# A nanobody against endoribonuclease YbeY, edit by edit

The target is the bacterial endoribonuclease YbeY, and the binder is a nanobody.

Target sequence: MSLSITKRTKKPLPRLSFESMKNKVLGKKYNLSLVFSGDTLMKRLNKKYRKKDYAPNVLSFPIDKEEGEIFISTSVAERESKKFAMSYKSFIGYLFIHGMLHLKGHRHGSKMNRMERELLKSFRLS

Starting binder sequence: QVQLQESGGGLVQAGGSLRLSCAASGSSIRNDPMGWYRQAPGKQREFVAISLSRFSDEAGSVKGRFTISRDNAKNTVYLQMNSLEPEDTAVYYCNVHKGDKDYWGQGTQVTVSA

Predicted starting complex, target first:
């Protein structure tokens, strides 16, 4: 309905309440596509759209006022979760929240960090 | 393995329209990133358009004139080219990114005469 999930990698998805998280952050009417991808596509997209030559952990693409698409790299997420002493599940949850806040127009800063922490806590991921 | 076949190229006068098709076989391309690229004689291959799972975009030089679309039932992606200019003359290539690999068609020639 309002959330579609596409897996383009072999790594299993963590058991997260993606639809509940999406509805809380973006609302039920927002149409979101969530794609789990590998490093090669993420690097190409990052170079094309952000002019940076590395594979990011998450990318967000607004399509319309109530439609967007988020890409998360499972391999980058796994490596970075270890760096931040977070479980893979919790880190994927964080990246998803982070991507959705960007779709709402938020930018990095203390306000966005606060919202991320509150959302992670409410879904028992922190 | 996926195989790509472009079609719809040809000779057209400036201001005209063409629709390119890229039919995939061997595997479904549903939700796979696909794109169109072109290469004019003596130039490097350049980006024209991309279609991700839902997001799509066209290069600035063709935005408003070219539109990428797809028909998942026919396992096909399209490039609608309107208001063609002689500078659009090139071989147009279809690309799909599947299994973290890129697959390319053999190309279709588009020639725009003044």
């Amino acid at each position: 309905m309002s959330l579609s999930i596409t897996k383009r990698t072999k790594k299993p998805l963590p058991r997260l309440s993606f639809e509940s998280m999406k509805n809380k952050v973006l609302g039920k009417k927002y149409n979101l596509s969530l794609v789990f991808s590998g490093d090669t596509l993420m690097k190409r997209l990052n170079k094309k759209y952000r002019k940076k030559d590395y594979a990011p952990n998450v990318l967000s693409f607004p399509i319309d006022k109530e439609e967007g698409e988020i890409f998360i790299s499972t391999s980058v997420a796994e490596r970075e979760s270890k760096k931040f002493a977070m479980s893979y599940k919790s880190f994927i949850g964080y990246l998803f929240i982070h991507g959705m806040l960007h779709l709402k127009g938020h930018r990095h800063g203390s306000k966005m960090n606060r919202m991320e922490r509150e959302l992670l806590k409410s879904f028992r991921l922190s | 393995q996926v195989q790509l076949q472009e079609s719809g190229g040809g000779l057209v006068q400036a201001g005209g329209s063409l629709r390119l098709s890229c039919a995939a076989s061997g595997s479904s391309i549903r939700n796979d990133p696909m794109g169109w690229y072109r290469q004019a004689p003596g130039k490097q291959r350049e980006f024209v358009a991309i279609s991700l799972s839902r997001f799509s975009d066209e290069a600035g030089s063709v935005k408003g004139r070219f539109t990428i679309s797809r028909d998942n039932a026919k396992n096909t992606v399209y490039l609608q080219m309107n208001s063609l200019e002689p500078e659009d003359t090139a071989v147009y290539y279809c690309n799909v990114h599947k299994g973290d690999k890129d697959y390319w068609g053999q190309g279709t020639q588009v020639t725009v005469s003044a």

Nothing here was measured: a structure prediction model supplies the structures, and its confidence in the interface stands in for the effect of each sequence change.

## The tips of CDR2 and CDR3

Round 1 makes three edits to the starting binder: Ser53 to Ala in CDR2, and His97 to Tyr and Asp102 to Ala in CDR3. Should they be made together, recognition of the target is predicted to deteriorate. Residues are numbered sequentially along each chain. The model cannot place the starting binder reliably on YbeY, and it does no better with this variant, so no contact can be trusted before or after. Ala102 does remove a negative charge, but the loss cannot be assigned to any one edit. The start remains the running best.

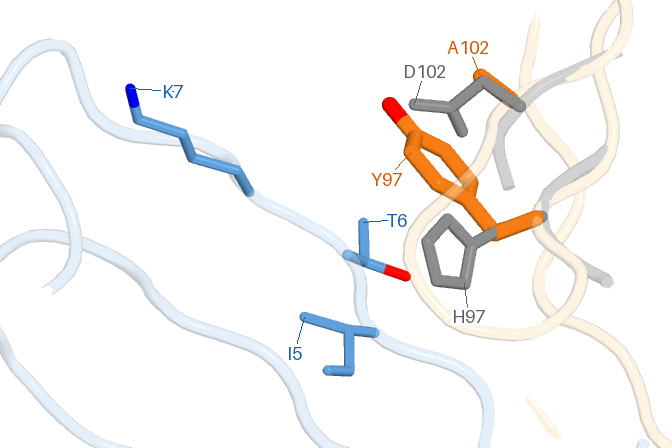
Close-up of the binder edits His97 to Tyr and Asp102 to Ala near target residues Ile5, Thr6 and Lys7, with the old side chains gray, the new ones orange, the target's residues blue, and the old binder laid onto the new pose. In every panel, a dashed line is a polar contact in that particular model; the description keeps to bonds found in a majority of the models.

Round 2 tests Arg54 to Asn, in CDR2, on its own. Benchmarked against the running best, the Asn54 variant is predicted to rank lower for binding. Neither side chain has a dependable position on the target. The edit trades a long, positively charged side chain for a short, neutral one, and losing that charge or reach may be what hurts. Arg54 stays.

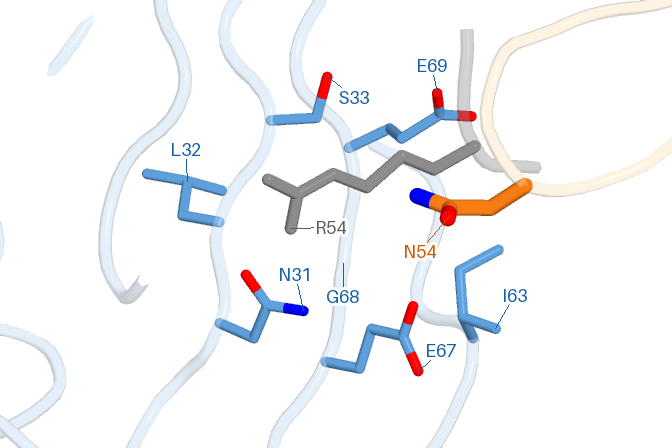
Close-up of the binder edit Arg54 to Asn, with target residues Ser33, Ile63, Glu67 and Glu69 among those drawn.

Round 3 changes Leu52 to Glu, also in CDR2. In silico, this edit should lower affinity for the target. The pose is unreliable on both sides of the comparison, so the chemistry is the only guide: Glu puts a negative charge where there was a nonpolar side chain, which would be costly if the position faces a nonpolar surface. Leu52 is kept.

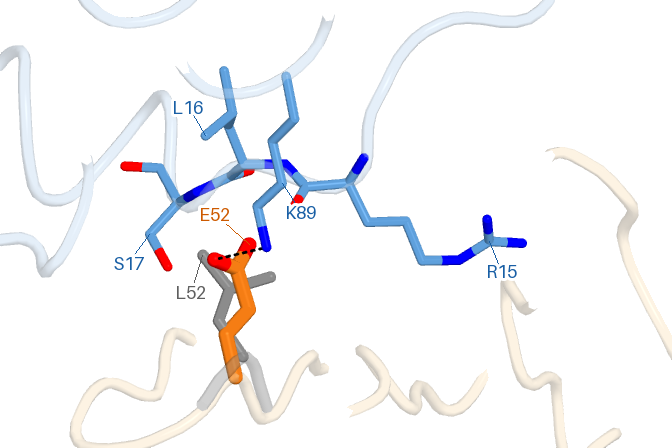
Close-up of the binder edit Leu52 to Glu near target residues Arg15, Leu16, Ser17 and Lys89, with the old binder laid onto the new pose.

## CDR1 alongside CDR2

Round 4 combines Asn31 to Leu in CDR1 with Leu52 to Tyr and Phe55 to Tyr in CDR2. Should all three be made, recognition of the target is predicted to deteriorate. The model still settles on no trustworthy arrangement, so the contacts offer no explanation, and the three effects cannot be separated. None of the edits is carried forward.

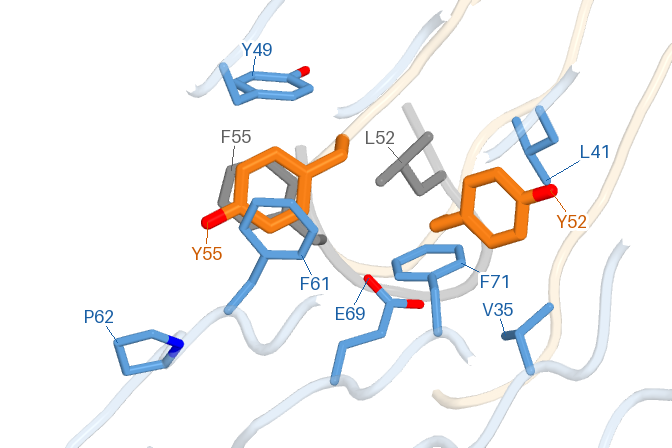
Close-up of the binder edits Leu52 to Tyr and Phe55 to Tyr, with target residues Val35, Tyr49, Phe61 and Phe71 among those drawn.

Round 5 takes Asn31 to Trp by itself. Benchmarked against the running best, the Trp31 variant is predicted to rank lower for binding. With no reliable contacts for either residue, the likeliest reading is simply one of size: Trp is far bulkier than Asn and may not fit at this point in CDR1. Asn31 stays.

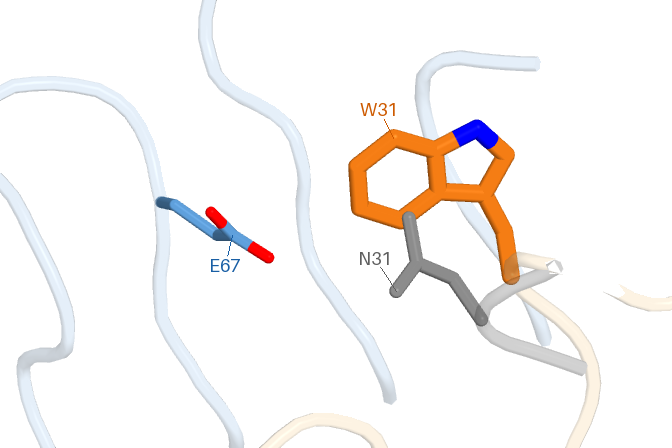
Close-up of the binder edit Asn31 to Trp near target residue Glu67, with the old binder laid onto the new pose.

Round 6 joins Asn31 to Thr in CDR1, Ser53 to Ala in CDR2 and Lys98 to Glu in CDR3. In silico, the trio should lower affinity for the target. Lys98 to Glu reverses a charge, while the other two edits are modest in size. Without a dependable pose, though, nothing shows which of them matters. The running best is unchanged.

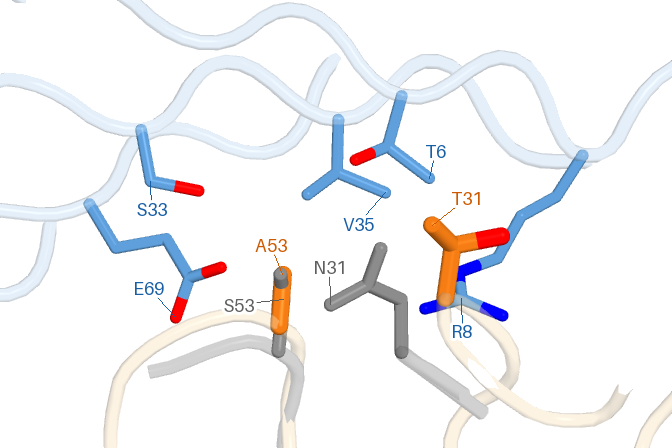
Close-up of the binder edits Asn31 to Thr and Ser53 to Ala near target residues Thr6, Arg8, Ser33, Val35 and Glu69.

Round 7 returns to CDR2 with Arg54 to Tyr alone. Should this edit be made, recognition of the target is predicted to deteriorate. Tyr is large but neutral, so size alone does not seem to replace Arg here; the positive charge may be what counts. That remains a guess, since neither version is placed with confidence. Arg54 stays.

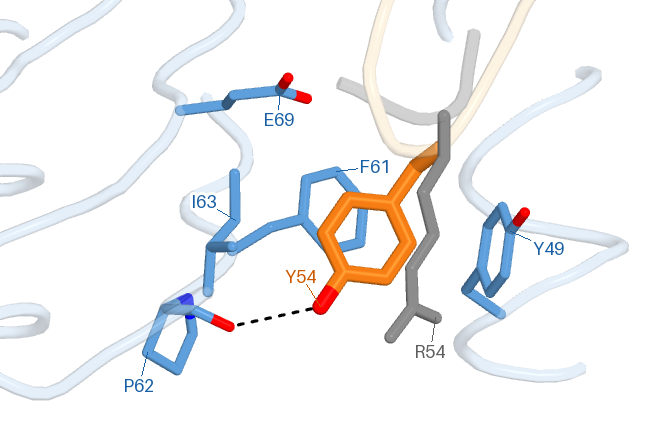
Close-up of the binder edit Arg54 to Tyr near target residues Tyr49, Phe61, Pro62, Ile63 and Glu69, with the old binder laid onto the new pose.

Round 8 edits all three CDRs: Pro33 to Ala in CDR1, Arg54 to Val in CDR2 and Asp102 to Asn in CDR3. Benchmarked against the running best, the triple variant is predicted to rank lower for binding. Two charged side chains become neutral, which may contribute, but the edits are not tested separately and there are no firm contacts to consult. The starting sequence still leads.

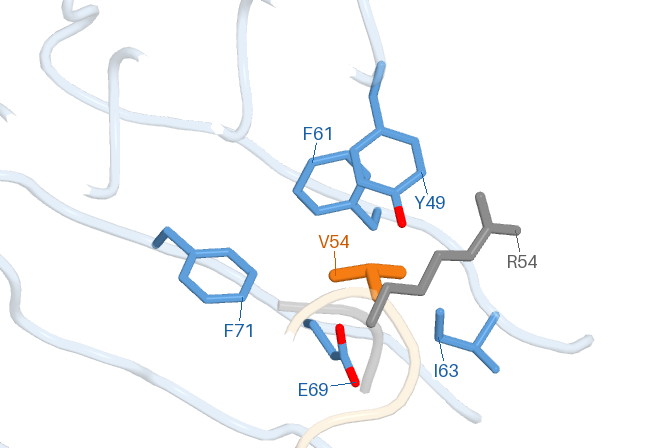
Close-up of the binder edit Arg54 to Val near target residues Tyr49, Phe61, Ile63, Glu69 and Phe71, with the old binder laid onto the new pose.

## Position 97 in CDR3

Round 9 makes one edit, His97 to Phe. In silico, it should raise affinity for the target by a large margin. The model now commits to a pose, in which Phe97 lies against Thr40, Leu41 and Arg44 on a helix of the target. Phe is aromatic and less polar than His, which probably suits the contact with Leu41 and the carbon chain of Arg44. Phe97 is carried forward, and the new running best has contacts that can be read.

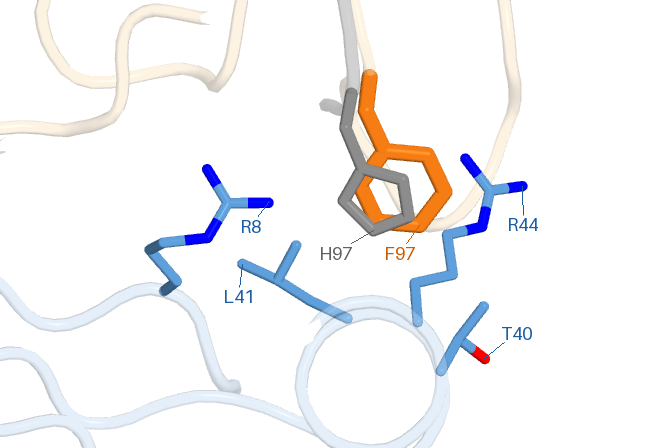
Close-up of the binder edit His97 to Phe near target residues Arg8, Thr40, Leu41 and Arg44.

## CDR1 and the Arg8 loop

Round 10 changes Asp32 to Glu in CDR1. Should this edit be made, recognition of the target is expected to continue essentially unaltered. Asp32 forms a salt bridge with Arg8, in a loop of the target, and Glu32 forms it too. Both side chains carry the same negative charge, which is probably why the extra length makes so little difference. The edit is not adopted, and Asp32 remains for now.

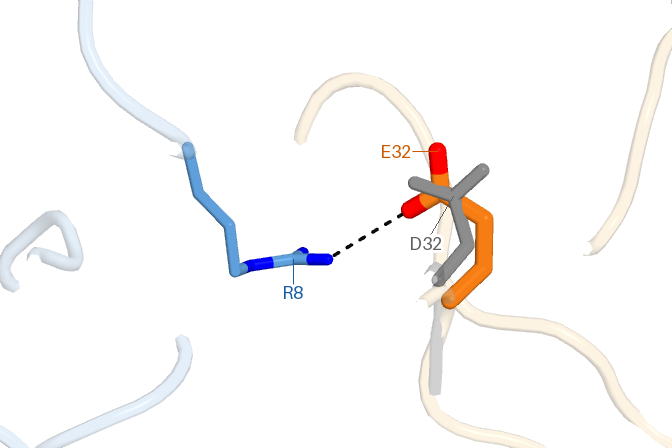
Close-up of the binder edit Asp32 to Glu near target residue Arg8.

Round 11 brings back Asp32 to Glu, together with Ser53 to Ile in CDR2 and Asp102 to Glu in CDR3. Benchmarked against the running best, this triple variant is predicted to rank far higher for binding. Glu32 keeps the salt bridge to Arg8, and Glu102 keeps the one Asp102 made to the target's Arg44. The clearest direct change is at position 53: Ser makes only slight contact with Thr6, Ser33, Val35 and Glu69, whereas Ile sits firmly against Val35, a pairing of nonpolar side chains that may help.

Elsewhere, the binder's Tyr37 gains a hydrogen bond to Arg44, the backbone of Gly99 gains one to Arg8, and Asp100 now rests on Gly38. Glu32 did little alone, but the gain cannot be divided among the three. All of them are carried forward.

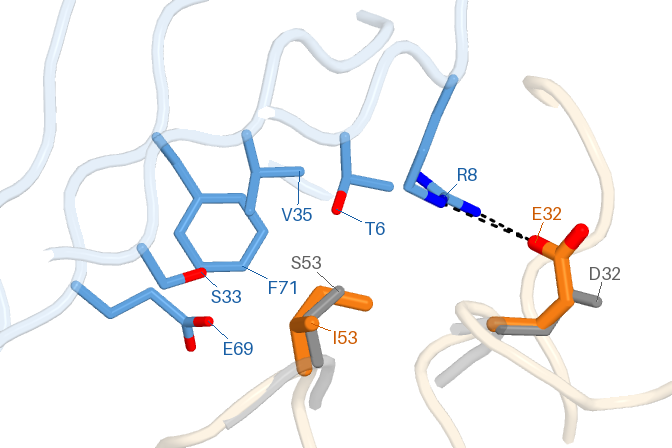
Close-up of the binder edits Asp32 to Glu and Ser53 to Ile, with target residues Arg8, Ser33, Val35 and Glu69 among those drawn.

## CDR2 across the target's strands

Round 12 trims Leu52 to Val. In silico, this edit should lower affinity for the target. Leu52 packs against Leu45, Phe61 and Phe71 of YbeY, while Val52 holds on to Phe71 alone. The shorter side chain probably fills this nonpolar patch less well. Arg54 also loses its packing on Glu69, and a new contact between Glu102 and Thr40 does not make up the difference. Leu52 stays.

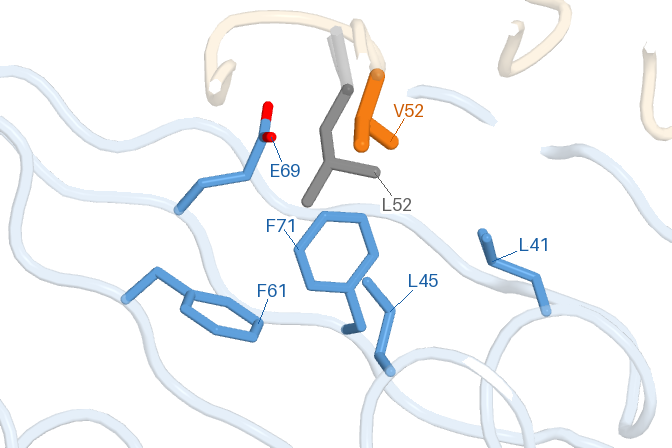
Close-up of the binder edit Leu52 to Val near target residues Leu41, Leu45, Phe61, Glu69 and Phe71.

Round 13 changes three CDR2 residues: Ile53 to Leu, Phe55 to Arg and Asp57 to Glu. Should they be made together, recognition of the target is predicted to deteriorate severely. In the running best, Ile53 covers Val35. Phe55 nestles among Tyr49, Phe61 and Ile63 while its backbone hydrogen-bonds to Glu69, and Asp57 both touches Tyr49 and hydrogen-bonds to it. The model loses its confident pose, and every one of these contacts with it. Placing a charged Arg among nonpolar and aromatic neighbors is a plausible cause, though the other two edits are not cleared. The running best stands.

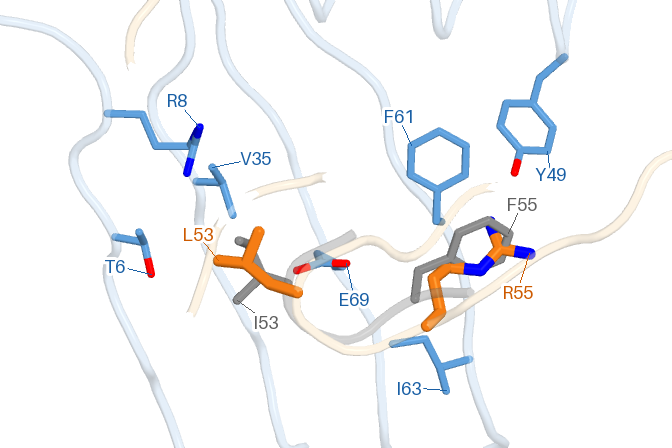
Close-up of the binder edits Ile53 to Leu and Phe55 to Arg, with target residues Val35, Tyr49, Phe61 and Ile63 among those drawn.

Round 14 pairs Arg54 to Lys and Phe55 to Leu in CDR2 with Asp100 to Arg in CDR3. Benchmarked against the running best, this variant is predicted to rank far lower for binding. Arg54 had packed on Ser33 and Glu69, formed a salt bridge with Glu67 and hydrogen-bonded to Glu69 through its backbone. Phe55 had its aromatic and nonpolar neighbors. Asp100 had rested on Gly38 and Thr40, with side-chain hydrogen bonds to Thr40 and to the backbone of Asp39 and Thr40, plus a backbone hydrogen bond to Thr40.

None of this survives in a dependable pose. Arg100 reverses the charge of Asp and is much larger, so it is unlikely to take over those bonds, but the blame may be shared. No edit is kept.

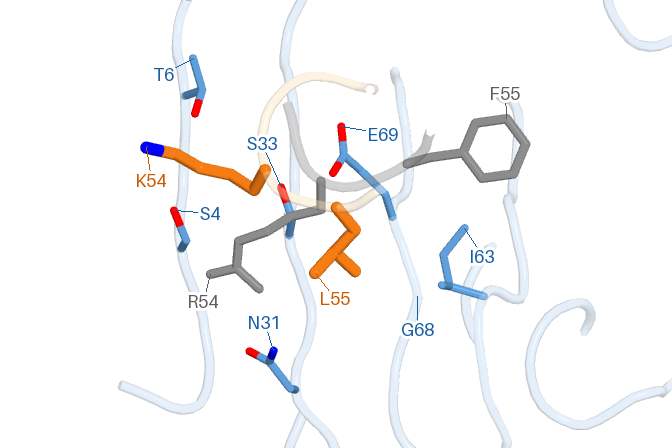
Close-up of the binder edits Arg54 to Lys and Phe55 to Leu, with target residues Ser4, Thr6, Ser33 and Glu69 among those drawn.

Round 15 combines Phe55 to Tyr and Ser56 to Thr in CDR2 with Glu102 to Asp in CDR3. In silico, the set should leave affinity for the target about the same. Tyr55 gives up Tyr49 but still packs on Phe61 and Ile63, and its backbone keeps the hydrogen bond to Glu69. Position 56 has no lasting contact in either form, and Asp102 preserves the salt bridge to Arg44.

Some contacts do disappear: Tyr37 to Arg44, Arg54 packing on Glu69, and the Gly99 backbone to Arg8. Keeping an aromatic ring at 55 and an acid at 102 may explain why the prediction holds up regardless. With no gain, the edits are not adopted.

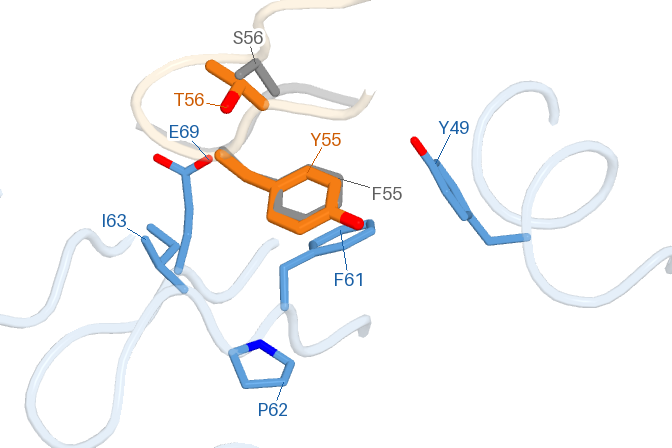
Close-up of the binder edits Phe55 to Tyr and Ser56 to Thr near target residues Tyr49, Phe61, Pro62, Ile63 and Glu69.

Round 16 changes Glu58 to Tyr, at the end of CDR2. Should this edit be made, recognition of the target is predicted to deteriorate severely. Glu58 has no lasting contact with YbeY, yet with Tyr58 the confident pose is gone. The contacts do not explain this. The running best keeps Glu58.

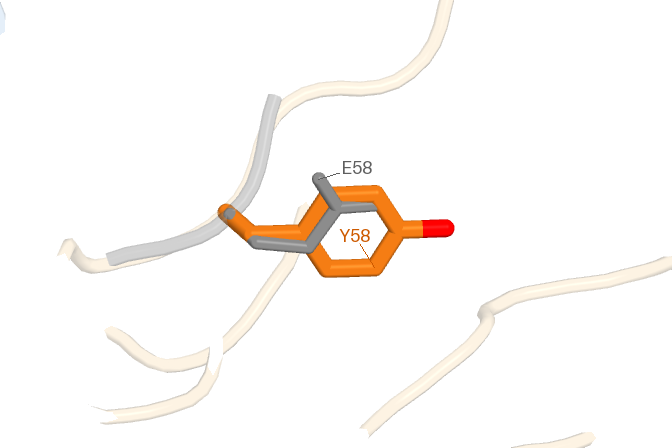
Close-up of the binder edit Glu58 to Tyr, where no target residue is close enough to be drawn.

## What this target wants from a binder

The overall best is the round 11 design, which differs from the start by Glu32, Ile53, Phe97 and Glu102. It is predicted to be far better than the start, with a confident interface.

Final binder sequence: QVQLQESGGGLVQAGGSLRLSCAASGSSIRNEPMGWYRQAPGKQREFVAISLIRFSDEAGSVKGRFTISRDNAKNTVYLQMNSLEPEDTAVYYCNVFKGDKEYWGQGTQVTVSA

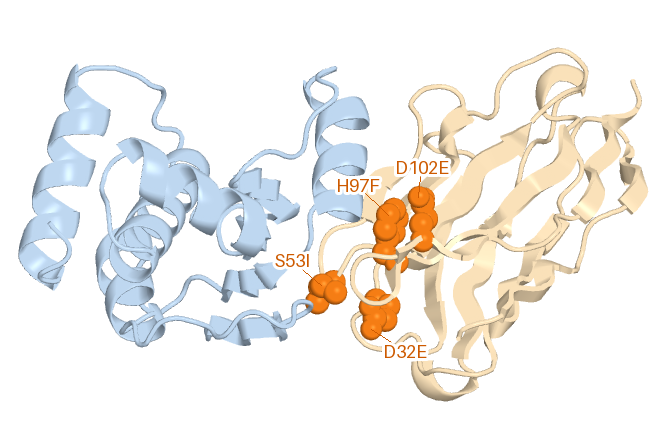
The whole final complex, with the target pale blue, the binder pale orange, and the side chains that differ from the start shown as orange spheres.

The predictions favor a nonpolar aromatic at position 97, against the helix bearing Thr40, Leu41 and Arg44. Phe is the clearest single gain; Tyr was tried only alongside other edits. They also favor Leu at 52, facing Leu45, Phe61 and Phe71, since Glu and Val each lose on their own. At 55 an aromatic looks best: Phe is in the final design and Tyr is tolerated in one combination, while Arg and Leu appear only in combinations that fail badly. Ile53 belongs to the best design, but its own share of the gain is unknown.

Charge matters around these nonpolar contacts. An acid at 32 faces Arg8, and one at 102 faces Arg44; at both positions Asp and Glu keep the salt bridge. Arg54 reaches Glu67 and Glu69, and replacing it with Asn or Tyr alone is predicted to hurt. Asp57 and Asp100 make hydrogen bonds worth keeping, although their replacements were tested only in company.

The predictions advise against a charge at 52 and bulk at 31, where Trp loses alone. They also advise against Tyr at 58, a warning that a residue without steady target contacts can still matter, for reasons the model leaves unexplained.